# Designing a Nanobody Against a DUF2625 Protein: Charge, Grease and Fit

The most distinctive residue at this site is a lysine. It sits on an exposed loop of the target, a DUF2625 domain-containing protein from Eubacteriales, amid a mostly greasy surface. A binder here has to satisfy that positive charge and also cover the hydrophobic side chains around it. Nobody has measured any of this binding: the structures and the outcomes below are all computed predictions.

Target sequence: MWQQLLELFEKADRPIKISEGDYTRGVYEINEIGASPESVLGAVIVNSCGIVFDNWVFVIGQSSGNYGILNFSEKMNYDSNGLLVVATDIVGGVFALNMGRFAEDQGMVWYFAPDTLEWESLEMKYSGFIAWLTQGDLSGYYSSMKWTDWRKDAESVSFGEGILIYPYLWAKECNIETASKTVVPLSEILRKNDDFSKKFGY

Starting nanobody sequence: EVQLVESGGGLVQAGGSLRLSCAASGSILSFLELRWYRQAPGKQRELVASIEMDGSTDYVDSVKGRFTISRDNAENTLYLQMNSLKPEDTAVYYCWDPVLLSPGGSYWGQGTQVTVSS

Residues are numbered sequentially along each chain, not by an antibody scheme. The lysine is target Lys125. Beside it, the 120–124 stretch offered Leu122 and Met124, one helix offered Leu5 and Leu8, and another ran from Ser127 through Ala131 and Trp132 to Tyr141.

In the starting model, binder Glu33 (CDR1) and Glu52 (CDR2) both formed salt bridges with Lys125. Phe31 (CDR1) lay among Met1, Leu5, Leu8, Val40 and Ser127, while CDR3 covered Met124 and the second helix. This design was the first current lead.

## 1. Ser30Tyr/Pro98Lys

This mutant carried two substitutions. Ser30, in CDR1, had hydrogen-bonded to target Gln4. Pro98, in CDR3, had rested against Met124 and Gly128.

The pair was predicted to be severely damaging, and the current lead was kept. The model settled on no reliable arrangement, so no new contacts could be read. One plausible factor was the charged lysine replacing a nonpolar proline beside Met124, but the two substitutions were not separated.

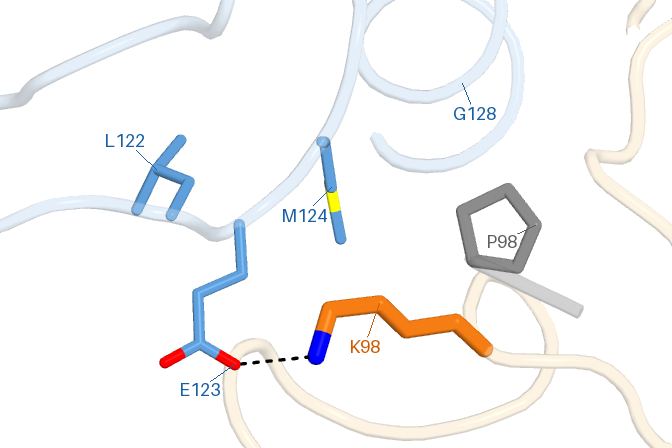
Close-up of Pro98Lys, with the old side chain in gray, the new one in orange, and target residues Leu122, Glu123, Met124 and Gly128 in blue. In every panel, a dashed line is a polar contact in that particular model; the text follows the consensus of the predictions, so the two can differ.

## 2. Arg35Phe

Arg35, at the end of CDR1, had used its side chain to hydrogen-bond to the backbone of target Glu123. This substitution put an aromatic ring in its place.

The mutant ranked far worse, leaving the current lead unchanged. Its predicted placement was too uncertain to interpret. Phenylalanine cannot form the hydrogen bond that arginine's side chain made, which probably contributed.

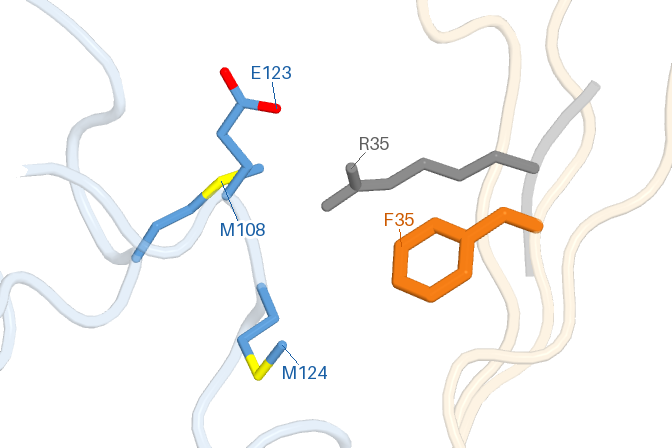
Close-up of Arg35Phe with target residues Met108, Glu123 and Met124.

## 3. Phe31Trp/Arg35Met

Here Phe31, set among Met1, Leu5, Leu8, Val40 and Ser127, became the larger tryptophan. Arg35, still bonded to the backbone of Glu123, became methionine.

This was a much poorer predicted binder, and it was not carried forward. Again the model gave no trustworthy pose. Methionine, like phenylalanine before it, lacks arginine's hydrogen-bonding group, though the tryptophan may have done harm too.

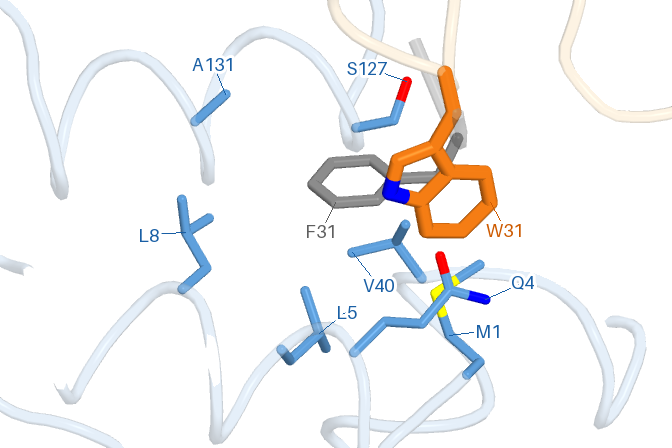
Close-up of Phe31Trp, laid onto the earlier design's pose, with target residues Met1, Gln4, Leu5, Leu8, Val40, Ser127 and Ala131.

## 4. Met53Ile

Met53, in CDR2, had lain against target Met1. The substitution kept the side chain hydrophobic but exchanged a flexible, unbranched chain for a branched one.

It was predicted to diminish binding greatly, so the current lead stood. No dependable interface emerged from the model. The contacts do not explain so large a drop; a difference in side-chain shape is only a possibility.

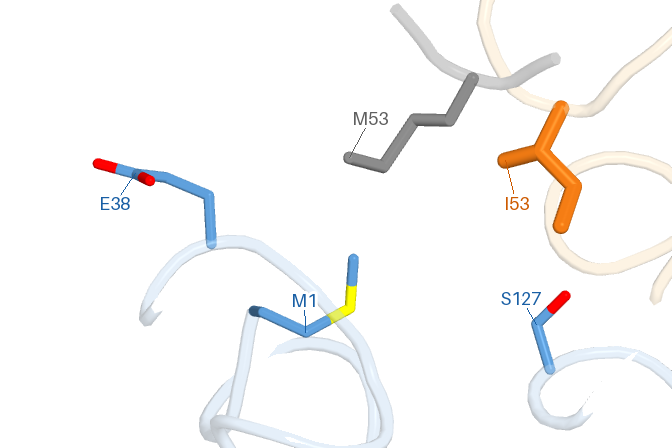
Close-up of Met53Ile with target residues Met1, Glu38 and Ser127.

## 5. Leu101Tyr/Ser106His

Both substitutions fell in CDR3. Leu101 had made only marginal contact with target Met124, and Ser106 had no lasting contact with the target.

The double mutant ranked far better and became the current lead. Tyr101 now lay against Leu122, Met124, Trp132 and Tyr141, and its backbone hydrogen-bonded to Trp132. Pro103 gave up its contacts with Leu122 and Trp132. His106, like the serine, touched nothing consistently. Tyrosine's large aromatic ring probably suited this greasy, aromatic patch, although the histidine's share was never isolated.

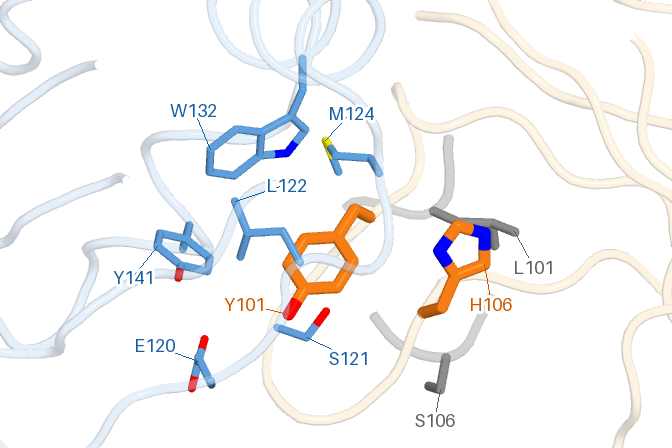
Close-up of Leu101Tyr/Ser106His with target residues Glu120, Ser121, Leu122, Met124, Trp132 and Tyr141.

## 6. Val99Tyr

Two positions before Tyr101, Val99 touched Ala131 and Gln135 on the target's helix. This substitution replaced the compact valine with tyrosine.

The change was predicted to be highly damaging, and the current lead was retained. No convincing pose was found. Tyrosine is much bulkier than valine, so a lack of room against the helix is a reasonable guess.

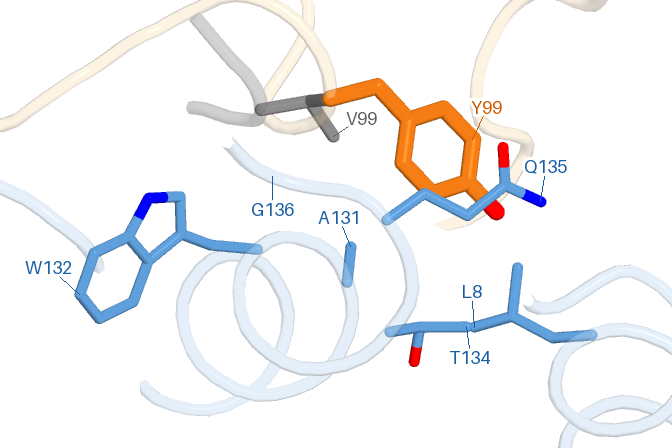
Close-up of Val99Tyr with target residues Leu8, Ala131, Trp132, Thr134, Gln135 and Gly136.

## 7. Phe31Tyr

In the current lead, Phe31 touched Met1, Leu5, Val40 and Ser127. The substitution to tyrosine kept the ring and added one hydroxyl group.

This mutant ranked worse, and the current lead did not change. Tyr31 held no stable contact with the target. The added polar group may have been poorly suited to a largely hydrophobic setting.

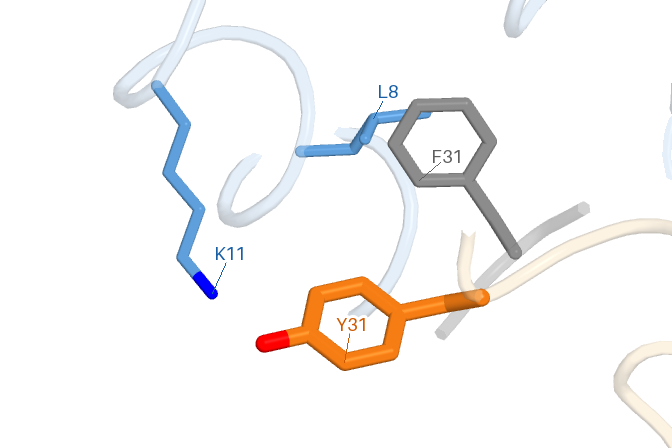
Close-up of Phe31Tyr, with the old binder laid onto the new pose and target residues Leu8 and Lys11 shown.

## 8. Phe31Trp

This mutant tested tryptophan at position 31 by itself. The phenylalanine it replaced was in contact with Met1, Leu5, Val40 and Ser127.

It was a poorer predicted binder, and the current lead remained in place. Trp31 touched Leu8 but none of the four residues that Phe31 had covered, and binder Trp96 lost its contact with Met124. Tryptophan is hydrophobic too, so its greater size is the likelier problem.

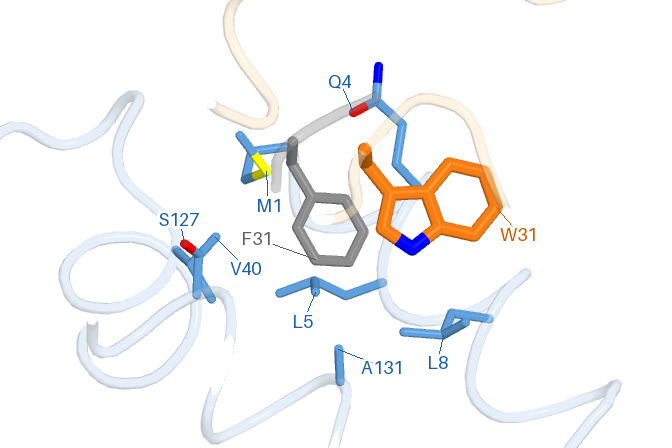
Close-up of Phe31Trp with target residues Met1, Gln4, Leu5, Leu8, Val40, Ser127 and Ala131.

## 9. Pro98Ser

Pro98, lying against Met124 and Gly128, was replaced by the small, polar serine.

The substitution was predicted to diminish binding strongly, and the current lead was kept. Ser98 still met Gly128 but not Met124. Trp96 also left Met124, while Tyr101 lost Leu122 and its backbone hydrogen bond to Trp132. There were gains: Phe31 reached Gln4, Met53 reached Val40, and Tyr101 hydrogen-bonded to Glu123. Serine probably offered Met124 too little nonpolar surface.

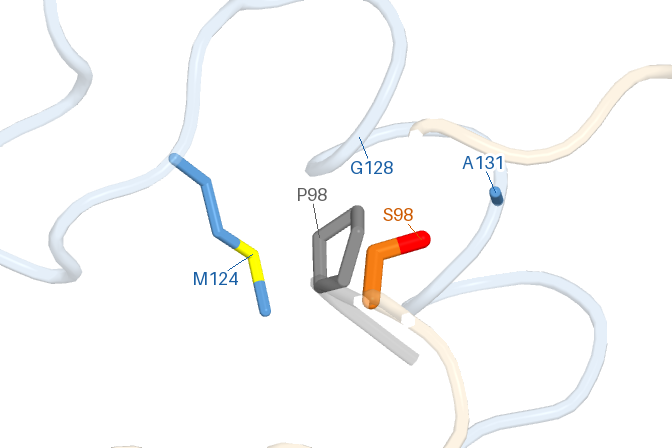
Close-up of Pro98Ser with target residues Met124, Gly128 and Ala131.

## 10. Leu29Phe/Phe31His

Two CDR1 residues changed together. Leu29 had rested on target Leu8, and Phe31 had covered Met1, Leu5, Val40 and Ser127.

The double mutant ranked worse, so the current lead was unaltered. Phe29 only grazed Gln135, and His31 found no durable partner. Histidine is more polar than phenylalanine, which may have weakened its hold on the greasy surface, but the effects of the two substitutions cannot be told apart.

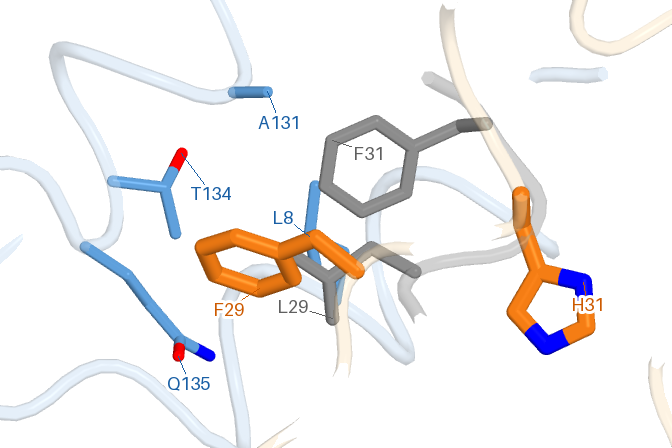
Close-up of Leu29Phe/Phe31His, with the old binder laid onto the new pose and target residues Leu8, Ala131, Thr134 and Gln135 shown.

## 11. Leu32Glu/Glu33Asp

Leu32, in CDR1, lay against Ala131. Its neighbor Glu33 contacted Lys125 and formed a salt bridge with it. One substitution introduced a negative charge; the other kept the charge on a shorter side chain.

The pair was predicted to be damaging, and it was not adopted. Glu32 stayed against Ala131, but Asp33 made only faint contact with Lys125 and Ser127, without the salt bridge. Aspartate may have been too short to reach the lysine well, although Glu32 could also have contributed.

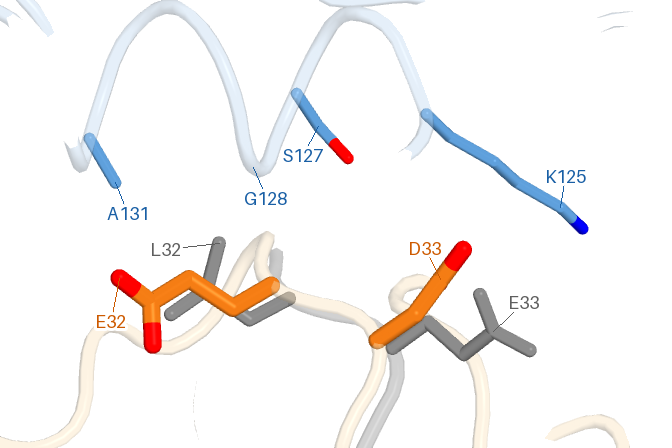
Close-up of Leu32Glu/Glu33Asp with target residues Lys125, Ser127, Gly128 and Ala131.

## 12. Pro98Trp/Tyr107Ser

Pro98, in contact with Met124 and Gly128, became tryptophan. Tyr107, also in CDR3 but without a steady target contact, became serine.

This was a far poorer predicted binder, and the current lead held. Trp98 touched Met124 and Trp132, yet the whole pose shifted. Ile28 gained Leu8, Phe31 gained Gln4 and Met53 gained Val40. In exchange, Glu33 lost its packing against Lys125, Arg35 its hydrogen bond to the backbone of Glu123, and Trp96 its contact with Met124. Tryptophan's bulk may have forced the shift, but the part played by Tyr107Ser is unknown.

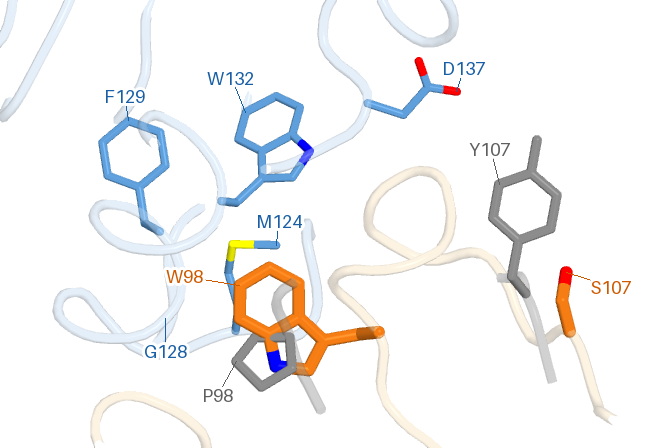
Close-up of Pro98Trp/Tyr107Ser with target residues Met124, Gly128, Phe129, Trp132 and Asp137.

## 13. Pro98Lys/Tyr101Lys

Two lysines entered CDR3. Pro98 had touched Met124 and Gly128; Tyr101 had covered Leu122, Met124, Trp132 and Tyr141, with a backbone hydrogen bond to Trp132.

The mutant ranked far worse, and the current lead was left as it was. Its pose could not be trusted. Putting two positive charges where nonpolar and aromatic contacts had been was probably unfavorable, though neither lysine was tested alone.

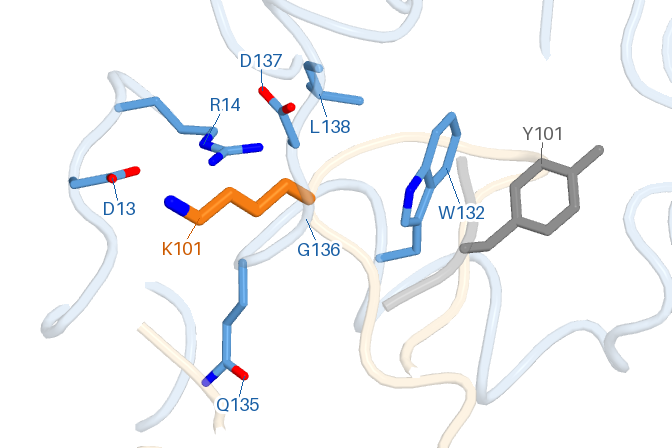
Close-up of Tyr101Lys, laid onto the earlier design's pose, with target residues Asp13, Arg14, Trp132, Gln135, Gly136, Asp137 and Leu138.

## 14. Glu33Leu/Tyr101Val

Glu33 formed the salt bridge with Lys125, and Tyr101 covered Leu122, Met124, Trp132 and Tyr141. Leucine and valine replaced them.

Together they were predicted to be severely damaging, so the current lead persisted. The model offered no clear binding mode. Leucine cannot pair with a lysine's charge, and valine is much smaller than tyrosine; either loss could have mattered.

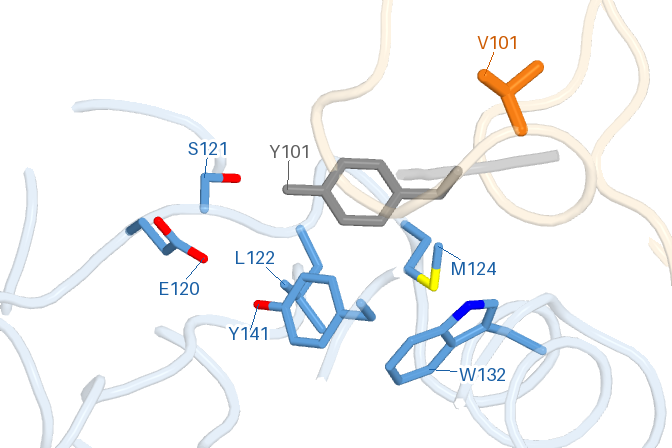
Close-up of Tyr101Val with target residues Glu120, Ser121, Leu122, Met124, Trp132 and Tyr141.

## 15. Leu32Gly

Leu32 rested on Ala131. Glycine removed its side chain entirely.

The substitution was predicted to boost binding, and the mutant became the current lead. Gly32 itself only brushed Ser127, Gly128 and Ala131, but neighboring Phe31 gained contacts with Ile130, Thr134 and Gln135. The salt bridge from Glu52 to Lys125 was lost. Removing bulk at position 32 may have given Phe31 room against the helix.

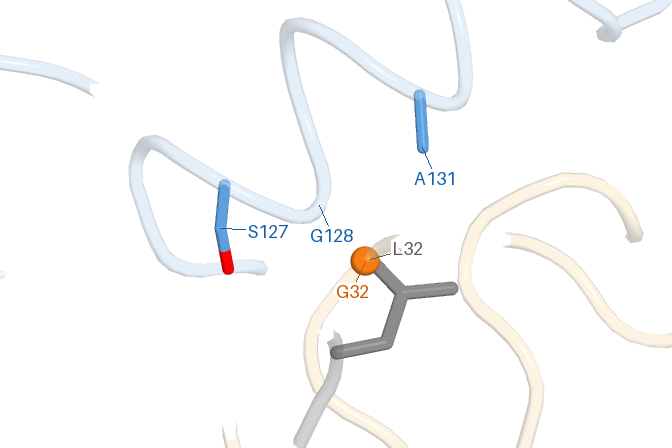
Close-up of Leu32Gly with target residues Ser127, Gly128 and Ala131.

## The final design

The best design overall was this last lead, carrying Leu32Gly, Leu101Tyr and Ser106His. It ranked far better than the starting nanobody, with a confidently predicted interface.

Final nanobody sequence: EVQLVESGGGLVQAGGSLRLSCAASGSILSFGELRWYRQAPGKQRELVASIEMDGSTDYVDSVKGRFTISRDNAENTLYLQMNSLKPEDTAVYYCWDPVLYSPGGHYWGQGTQVTVSS

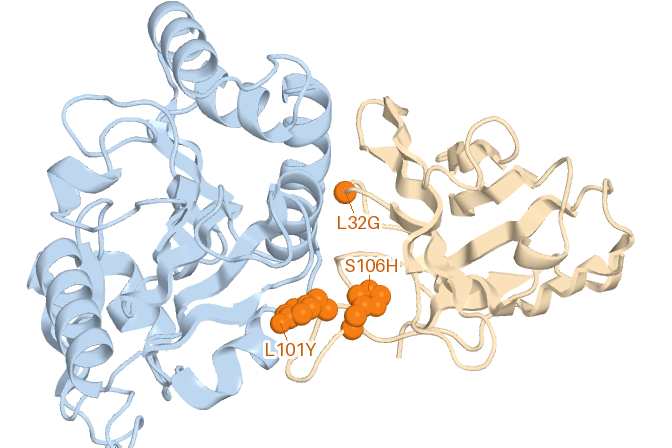
The whole final complex, with the target in pale blue, the binder in pale orange, and the side chains that differ from the start as orange spheres.

## What this target wants from a binder

The predictions favored a negative charge facing Lys125. Glu33 supplied it in the final model, while Glu52 hydrogen-bonded to Ser127 instead. Shortening or neutralizing Glu33 coincided with poorer rankings, but always alongside another substitution. Arg35 was worth keeping for its hydrogen bond to the backbone of Glu123: phenylalanine alone, and methionine in a pair, did badly.

Position 31 favored phenylalanine, which finally lay against Leu5, Leu8 and the helix from Ile130 to Gln135. Tyrosine and tryptophan each ranked worse alone, as did histidine in a pair. Glycine was favored over leucine beside it, at position 32. Methionine was preferred to isoleucine at position 53, for reasons the contacts left unclear.

In CDR3, the predictions favored proline at 98, against Met124 and Gly128; serine alone, and lysine or tryptophan in combinations, fared much worse. Compact Val99 suited Ala131 and Gln135 better than tyrosine did. At 101, tyrosine's broad aromatic contact with Leu122, Met124, Trp132 and Tyr141 looked valuable, although every test there included a second substitution. What the predictions advised against was bulk at 99, polar or oversized replacements at 31, and the loss of Arg35 or Pro98.